Q: The target is acyl-CoA thioesterase from Tetrasphaera sp. HKS02: MRDEYAHWARVATRWNDNDVYGHVNNTVHYAAMDTVINGWMIERGVLDIHGGDSIGLCVESGCRYLAAVEYPDALAVGLRIAKLGTSSVTWEAGLVRDRDDLPVAEGRFVHVFVDRVSRRPRPIDDAMRAAMAELVVGTS

The starting nanobody is: EVQLVESGGGLVQTGDSLRLSCAASGSLDGVRLMAWFRQAPGKQRELVARVNSRDDIAYADFAKVRFTISRDTAKQTVYLQMSSLRPEDTAVYYCAVVRLGKAYWGQGTQVTVSS

Computed backbone of the complex, before any changes:
Amino acid sequence: MRDEYAHWARVATRWNDNDVYGHVNNTVHYAAMDTVINGWMIERGVLDIHGGDSIGLCVESGCRYLAAVEYPDALAVGLRIAKLGTSSVTWEAGLVRDRDDLPVAEGRFVHVFVDRVSRRPRPIDDAMRAAMAELVVGTS
Amino acid sequence: EVQLVESGGGLVQTGDSLRLSCAASGSLDGVRLMAWFRQAPGKQRELVARVNSRDDIAYADFAKVRFTISRDTAKQTVYLQMSSLRPEDTAVYYCAVVRLGKAYWGQGTQVTVSS
Repeated sequence: MRDEYAHWARVATRWNDNDVYGHVNNTVHYAAMDTVINGWMIERGVLDIHGGDSIGLCVESGCRYLAAVEYPDALAVGLRIAKLGTSSVTWEAGLVRDRDDLPVAEGRFVHVFVDRVSRRPRPIDDAMRAAMAELVVGTS
Repeated sequence: EVQLVESGGGLVQTGDSLRLSCAASGSLDGVRLMAWFRQAPGKQRELVARVNSRDDIAYADFAKVRFTISRDTAKQTVYLQMSSLRPEDTAVYYCAVVRLGKAYWGQGTQVTVSS
């Protein structure tokens, strides 16, 4: 799984992430993916939370769960871009247990970039496209 | 700073081949990818092919069969070999380098494919 994704980030779990059965609640996986996607965009200058003219809105998300994980184990979230459209990006995420790379989940998010004020879709600009090309799925 | 110069464009006929070159000057330390994009009139600039810092290559669907990206690290040059060219491949082709969150672009080279 580690070789399937171009970017990886570690996400700690928390004491209260475990549900009554001793496993991380599935909502935590969505939060982890969302955090890593937006974190990558901020780090690469794709997203300026407070000053940018364009913002990414999630219009679709989904997750397939493969194995349970529990606090205090950490997650590692891998990211790739399956489709880079005119105004939209289809993200794919792979989640593993950080200590041993056990596959935990696979996720998918669709973001549409919109004008901050009007909220109408706007094209992803050339600088964003160049940065995002790093994560476009490879053929090697 | 990175400066990029594309060459190799021109007017060709359907079915012809072209090889585009992009020479980079300046330091490429910290480069995350080198890529070819294209922009047809009235269209958004679109990815053609890229090679990332792990030497992984990705192609746009229209390019997978007919185009090949390669690089010569000693010359700091990236190439795009285009074969079986079609009129819809007509565009300005841009070289791009992404380094430390910043994109550097060349001025572009025109490719025109006549029927």

A: All structures and binding changes here are computed predictions, unconfirmed by measurement.

Q: Numbering the nanobody sequentially, does p.Asp29Ser with p.Asn52Leu damage binding?

A: It does; predicted binding suffers, and the starting design remains the incumbent. Binder position 29, in CDR1, makes no lasting contact either way. In CDR2, Asn52 grazes target Glu134, whereas Leu52 lies against target Leu66 in a shifted pose. Binder Arg32 loses its packing against target Arg44 and Glu134, and binder Gln44 leaves target Thr86.

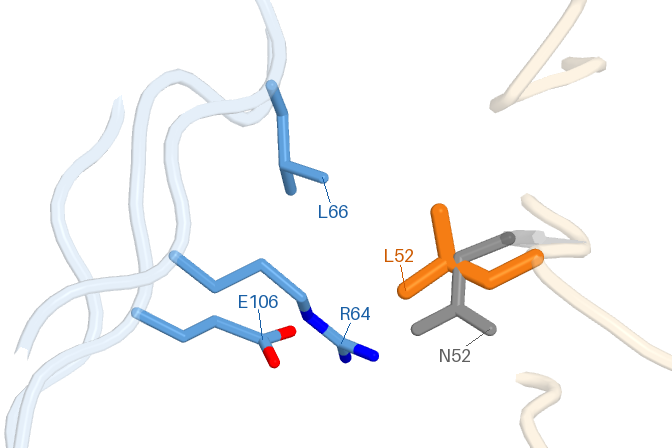
Mutation p.Asn52Leu, with the old binder overlaid on the new pose, shows the old side chain gray, the new orange, and target Arg64, Leu66 and Glu106 blue. The close-ups each come from a single predicted structure, whose polar contacts are dashed; the text goes by what most predictions agree on, which may be fewer bonds.

Q: Rank p.Leu33Lys with p.Ala58Trp against the incumbent: which binds more strongly?

A: The incumbent, by a wide predicted margin. CDR1's Leu33 rests on target Ala133 and Glu134, while CDR2's Ala58 skims the target loop from Val136 to Thr139. The mutant cannot be placed reliably. Burying a charge or crowding that loop could each be responsible.

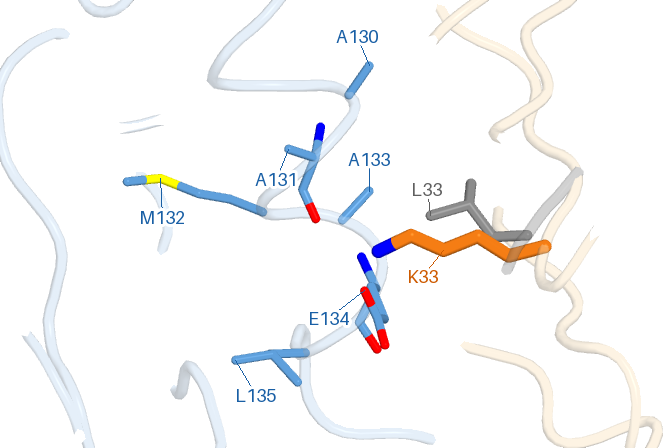
Mutation p.Leu33Lys is overlaid on the earlier pose beside target Ala133 and Glu134.

Q: If p.Asp29Ser alone were built, would it beat the incumbent?

A: Probably not; they'd be even, so Asp29 stays. Neither side chain holds on to the target. This points to p.Asn52Leu as the first mutant's problem, perhaps because leucine favors a different, hydrophobic patch.

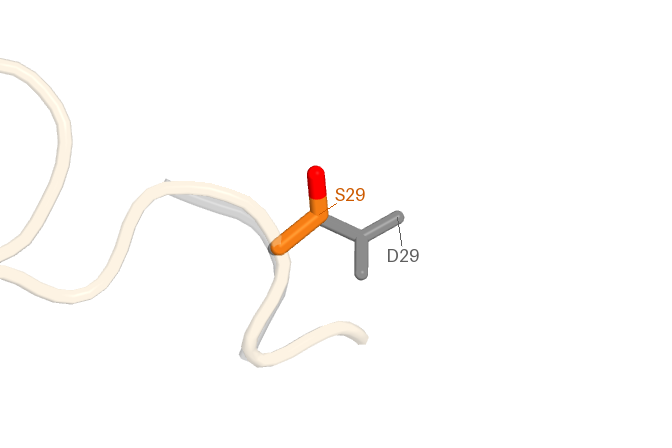
Mutation p.Asp29Ser appears with no target residue close enough to draw.

Q: Would swapping the incumbent for p.Tyr59Leu improve our hit?

A: No, it's predicted to be a lateral change and is not kept. Either residue at this CDR2 position only brushes target Thr139. Binder Ala58 gains packing against target Val136, without evident benefit.

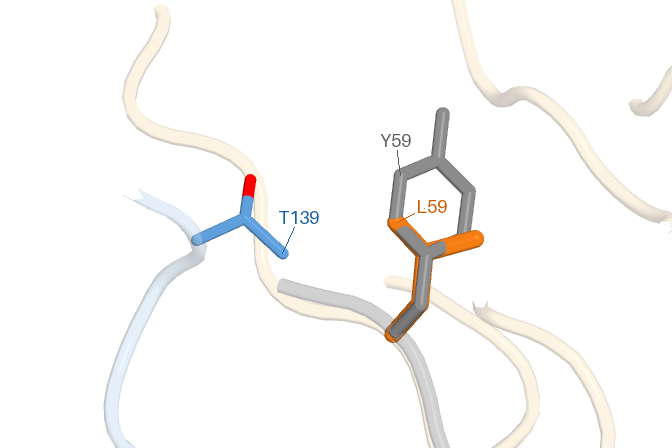
Mutation p.Tyr59Leu is shown beside target Thr139.

Q: Is binding preserved in the p.Arg54Asp mutant?

A: Preserved and improved, in the prediction, making this the incumbent. Arg54 in CDR2 grazes target Tyr5 and Ala6, while Asp54 has no stable partner. The gains lie nearby: binder Arg50 and Asn52 both form hydrogen bonds to the backbone of target Glu134, and Asn52 also packs against that residue. Replacing the long, positive side chain may let CDR2 settle against the end of the target helix.

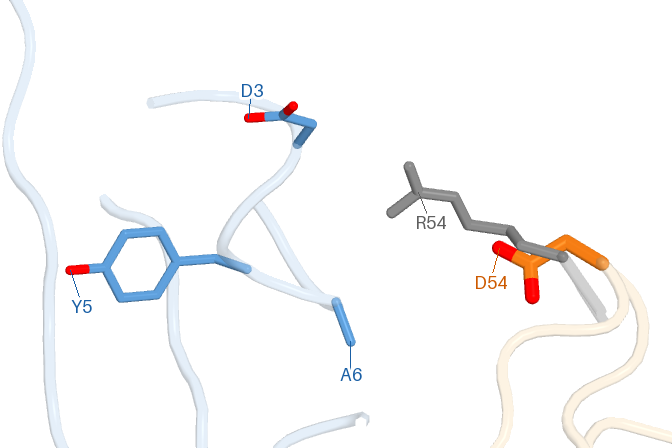
Mutation p.Arg54Asp is shown with target Asp3, Tyr5 and Ala6.

Q: Assess whether p.Ala58Pro with p.Tyr59Trp damages binding.

A: It does; modelled binding suffers badly, and both are dropped. The original residues lightly touch the target loop around Thr139. The mutant docks differently, with binder Pro58 lacking a steady contact and Trp59 lying against target Arg64, Leu66 and Glu106. This pair alone cannot show which mutation is to blame.

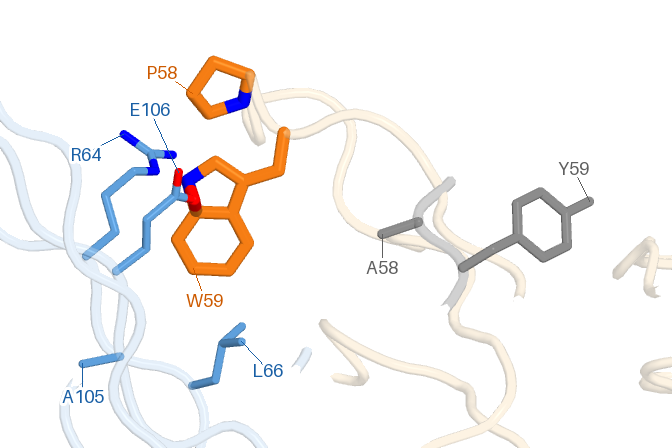
Mutations p.Ala58Pro and p.Tyr59Trp appear with target Arg64, Leu66 and Glu106, the old binder overlaid on the new pose.

Q: Which binds more strongly, p.Asp55Gly or the incumbent?

A: The mutant is predicted to be stronger and takes over. Neither residue at this CDR2 position engages the target, but the backbone of binder Ile57 gains a hydrogen bond to target Thr139. Glycine may ease the loop's turn, or help by removing a negative charge beside binder Asp54.

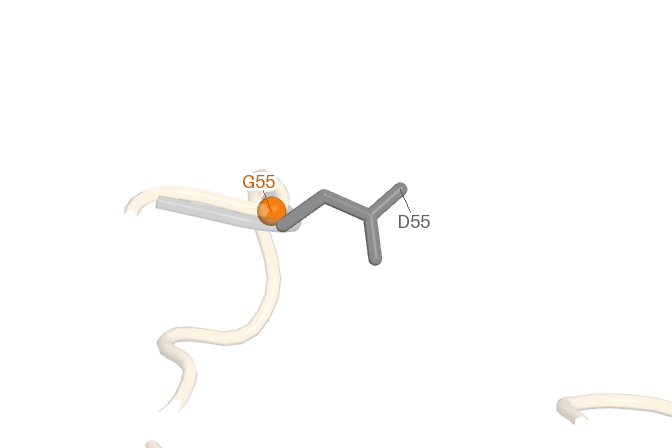
Mutation p.Asp55Gly is shown with no target residue within drawing range.

Q: Assuming p.Asp56Asn were built, would it beat the incumbent?

A: Probably not; they're computed to be even, so Asp56 stays. This CDR2 residue just reaches target Gly138, and asparagine loses that touch. Neither the contact nor the charge seems important.

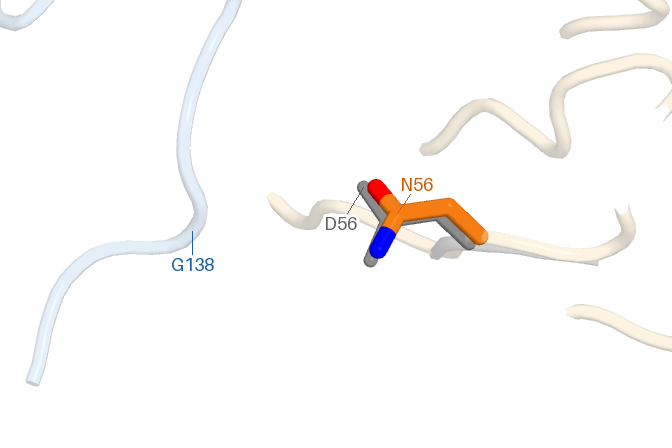
Mutation p.Asp56Asn is shown near target Gly138.

Q: Would switching to p.Val98Tyr improve our hit?

A: No, it's a large predicted setback. Val98 in CDR3 sits against Ala130 and Ala131 of the target helix, and with tyrosine no dependable pose emerges. Those small alanines allow a close approach, which probably leaves no room for an aromatic ring.

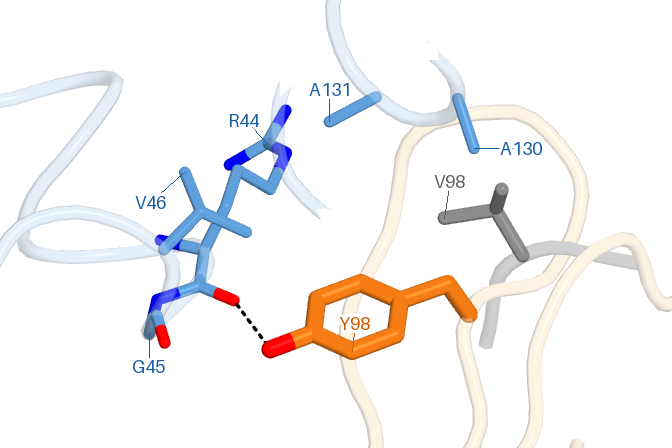
Mutation p.Val98Tyr is shown with target Arg44, Ala130 and Ala131.

Q: Is binding preserved with p.Ala58Pro alone?

A: No, predicted binding is sharply reduced. The incumbent's Ala58 nestles against target Val136, whereas Pro58 only grazes target Glu4 and Glu106 in another pose. Proline restricts the backbone and removes its amide hydrogen, which may distort this stretch of CDR2. It could account for the earlier result with p.Tyr59Trp, though tryptophan's own effect remains unknown.

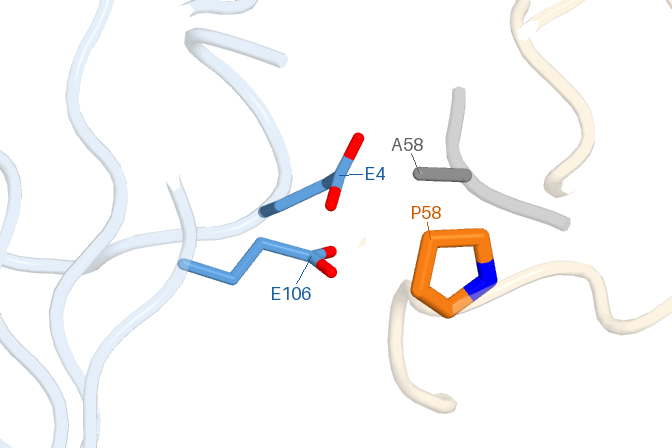
Mutation p.Ala58Pro appears with target Glu4 and Glu106, the old binder overlaid on the new pose.

Q: Does p.Arg50Phe damage binding?

A: It does; predicted binding suffers severely. Arg50 in CDR2 packs against target Ala133 and hydrogen-bonds to the backbone of target Ala133, Glu134 and Val136. The mutant finds no convincing pose. Carbonyls exposed at a helix end suit arginine's hydrogen-bond donors, and phenylalanine's lack of them likely explains the loss.

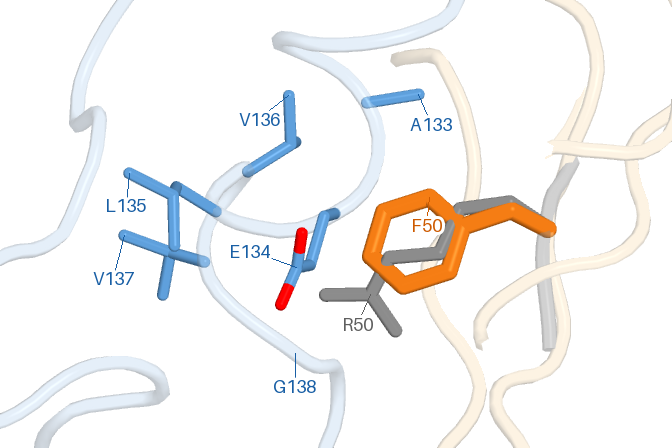
Mutation p.Arg50Phe is overlaid on the earlier pose beside target Ala133 through Gly138.

Q: Rank p.Tyr59His against the incumbent: which is stronger?

A: Neither; they look equivalent in the prediction, and Tyr59 stays. In the incumbent it rests on target Thr139, which histidine only skims. Binder Ile57 loses its hydrogen bond to that threonine, and binder Arg32 its salt bridge to target Glu134, suggesting neither link is essential.

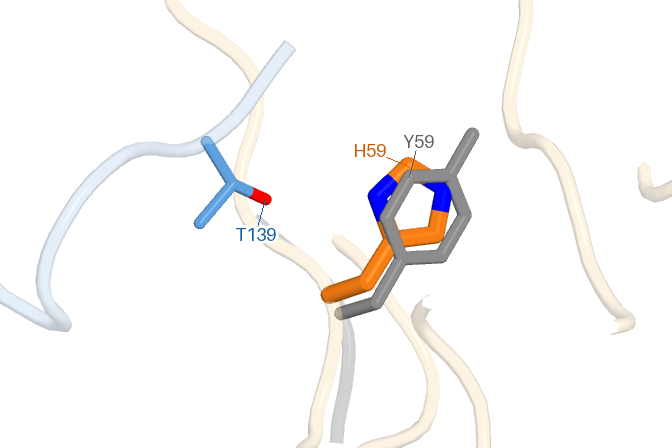
Mutation p.Tyr59His is shown beside target Thr139.

Q: If p.Arg32Gln were built, would it outdo the incumbent?

A: Probably not; it is expected to fall far short. Arg32 in CDR1 forms a salt bridge with target Glu134 and lies against target Arg44 despite their like charges. Gln32 instead hydrogen-bonds to the backbone of target Tyr65 and meets target Leu66 in a different pose. Since the previous mutant tolerates losing the salt bridge, arginine's reach and packing may matter as well as its charge.

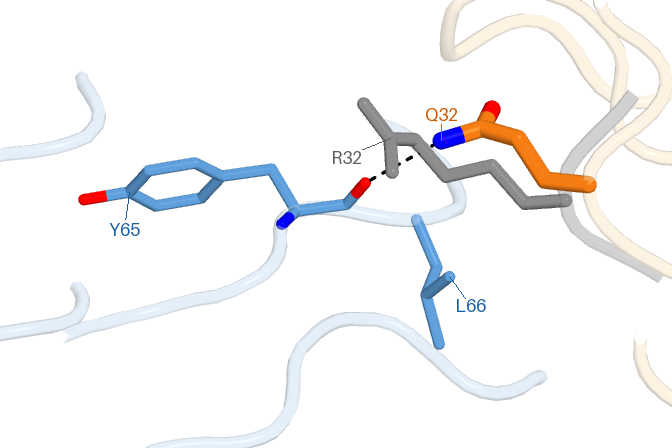
Mutation p.Arg32Gln appears with target Tyr65 and Leu66, the old binder overlaid on the new pose.

Q: Would adopting p.Val98Pro with p.Leu100Asp improve our hit?

A: Yes, it's a predicted improvement, and both CDR3 mutations join the incumbent. Pro98 keeps valine's packing against target Ala130 and Ala131. Leu100 has no regular contact, while Asp100 just reaches target Arg44. Binder Gly101 gains a backbone-to-backbone hydrogen bond with that arginine, and binder Ala103 settles against target Ala127. Meanwhile, binder Arg32 loses its salt bridge, and binder Arg45 its packing against target Asp126. Proline may shape the loop while aspartate draws it toward a positive charge, but neither is tested alone.

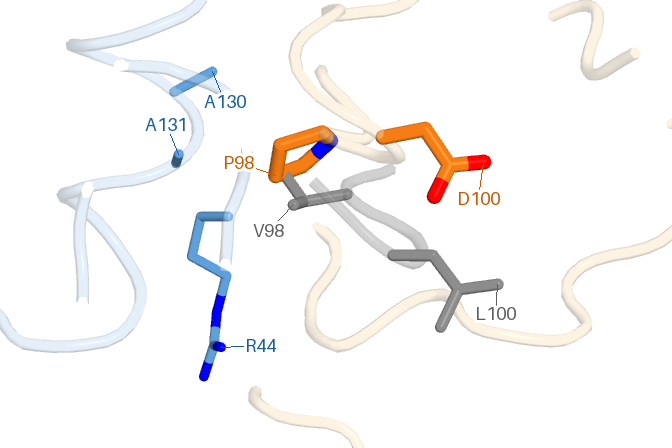
Mutations p.Val98Pro and p.Leu100Asp are shown with target Arg44, Ala130 and Ala131.

Q: Is binding preserved in the p.Pro98Tyr mutant?

A: No, computed binding is greatly reduced, so Pro98 stays. Its fit against target Ala130 and Ala131 gives way to an uncertain pose. Tyrosine fares poorly in place of both valine and proline, supporting a size limit here.

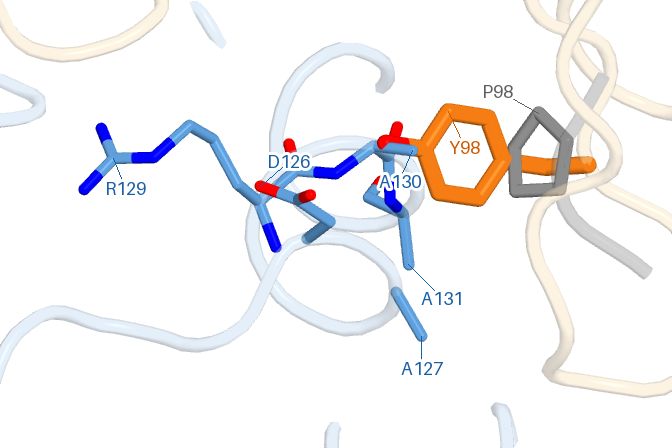
Mutation p.Pro98Tyr is overlaid on the earlier pose beside target Ala127, Ala130 and Ala131.

Q: Assess whether p.Leu33Asn with p.Tyr59Leu damages binding.

A: It doesn't; predicted binding is stable, and the incumbent stands. Binder Asn33 gives up leucine's packing against target Ala133, still meets target Glu134, and adds a hydrogen bond to the backbone of target Ala130. Binder Leu59 touches target Thr139 more lightly than tyrosine does. Binder Gln44 and Trp105 lose packing against target Arg129 and Ala130, respectively. The new hydrogen bond may offset these losses.

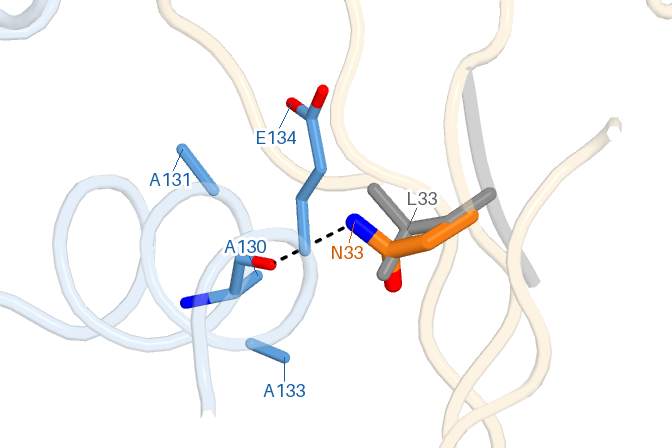
Mutation p.Leu33Asn is shown with target Ala130, Ala133 and Glu134.

Q: Which design is best overall?

A: The one carrying p.Arg54Asp, p.Asp55Gly, p.Val98Pro and p.Leu100Asp, which has a confidently modelled interface and is predicted to bind far better than the start: EVQLVESGGGLVQTGDSLRLSCAASGSLDGVRLMAWFRQAPGKQRELVARVNSDGDIAYADFAKVRFTISRDTAKQTVYLQMSSLRPEDTAVYYCAVPRDGKAYWGQGTQVTVSS

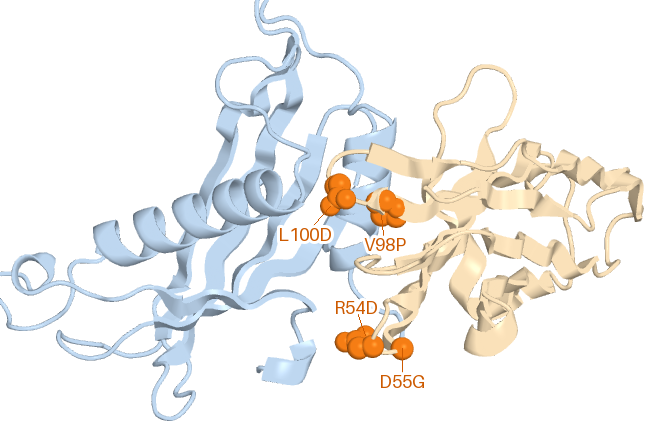
The final complex shows the target pale blue and the binder pale orange, with side chains that differ from the start as orange spheres.

Q: What does this target want from a binder?

A: The predictions favor a close fit along the target's alanine-rich helix, Asp126 to Leu135, and the loop after it. On the binder, they favor arginine at 50 to bond with the target backbone, asparagine at 52 to assist it, arginine at 32, and a compact residue such as proline or valine at 98. Position 33 accepts leucine or, alongside Leu59, asparagine, while 59 tolerates tyrosine, leucine or histidine.

The binder's framework also carries the modelled interface, though no mutant tests it. Its hydrophobic Phe37, Leu47 and Trp105 cover the helix, its Gln44 hydrogen-bonds to target Ile124 and Arg129, and its Arg45 pairs with target Asp126.

The predicted gains come with Asp54, Gly55 and the Pro98–Asp100 pair in the binder's loops, apparently by helping neighboring residues form hydrogen bonds. The predictions argue against tyrosine at 98, proline at 58, phenylalanine at 50, glutamine at 32, Lys33 combined with Trp58, and probably leucine at 52.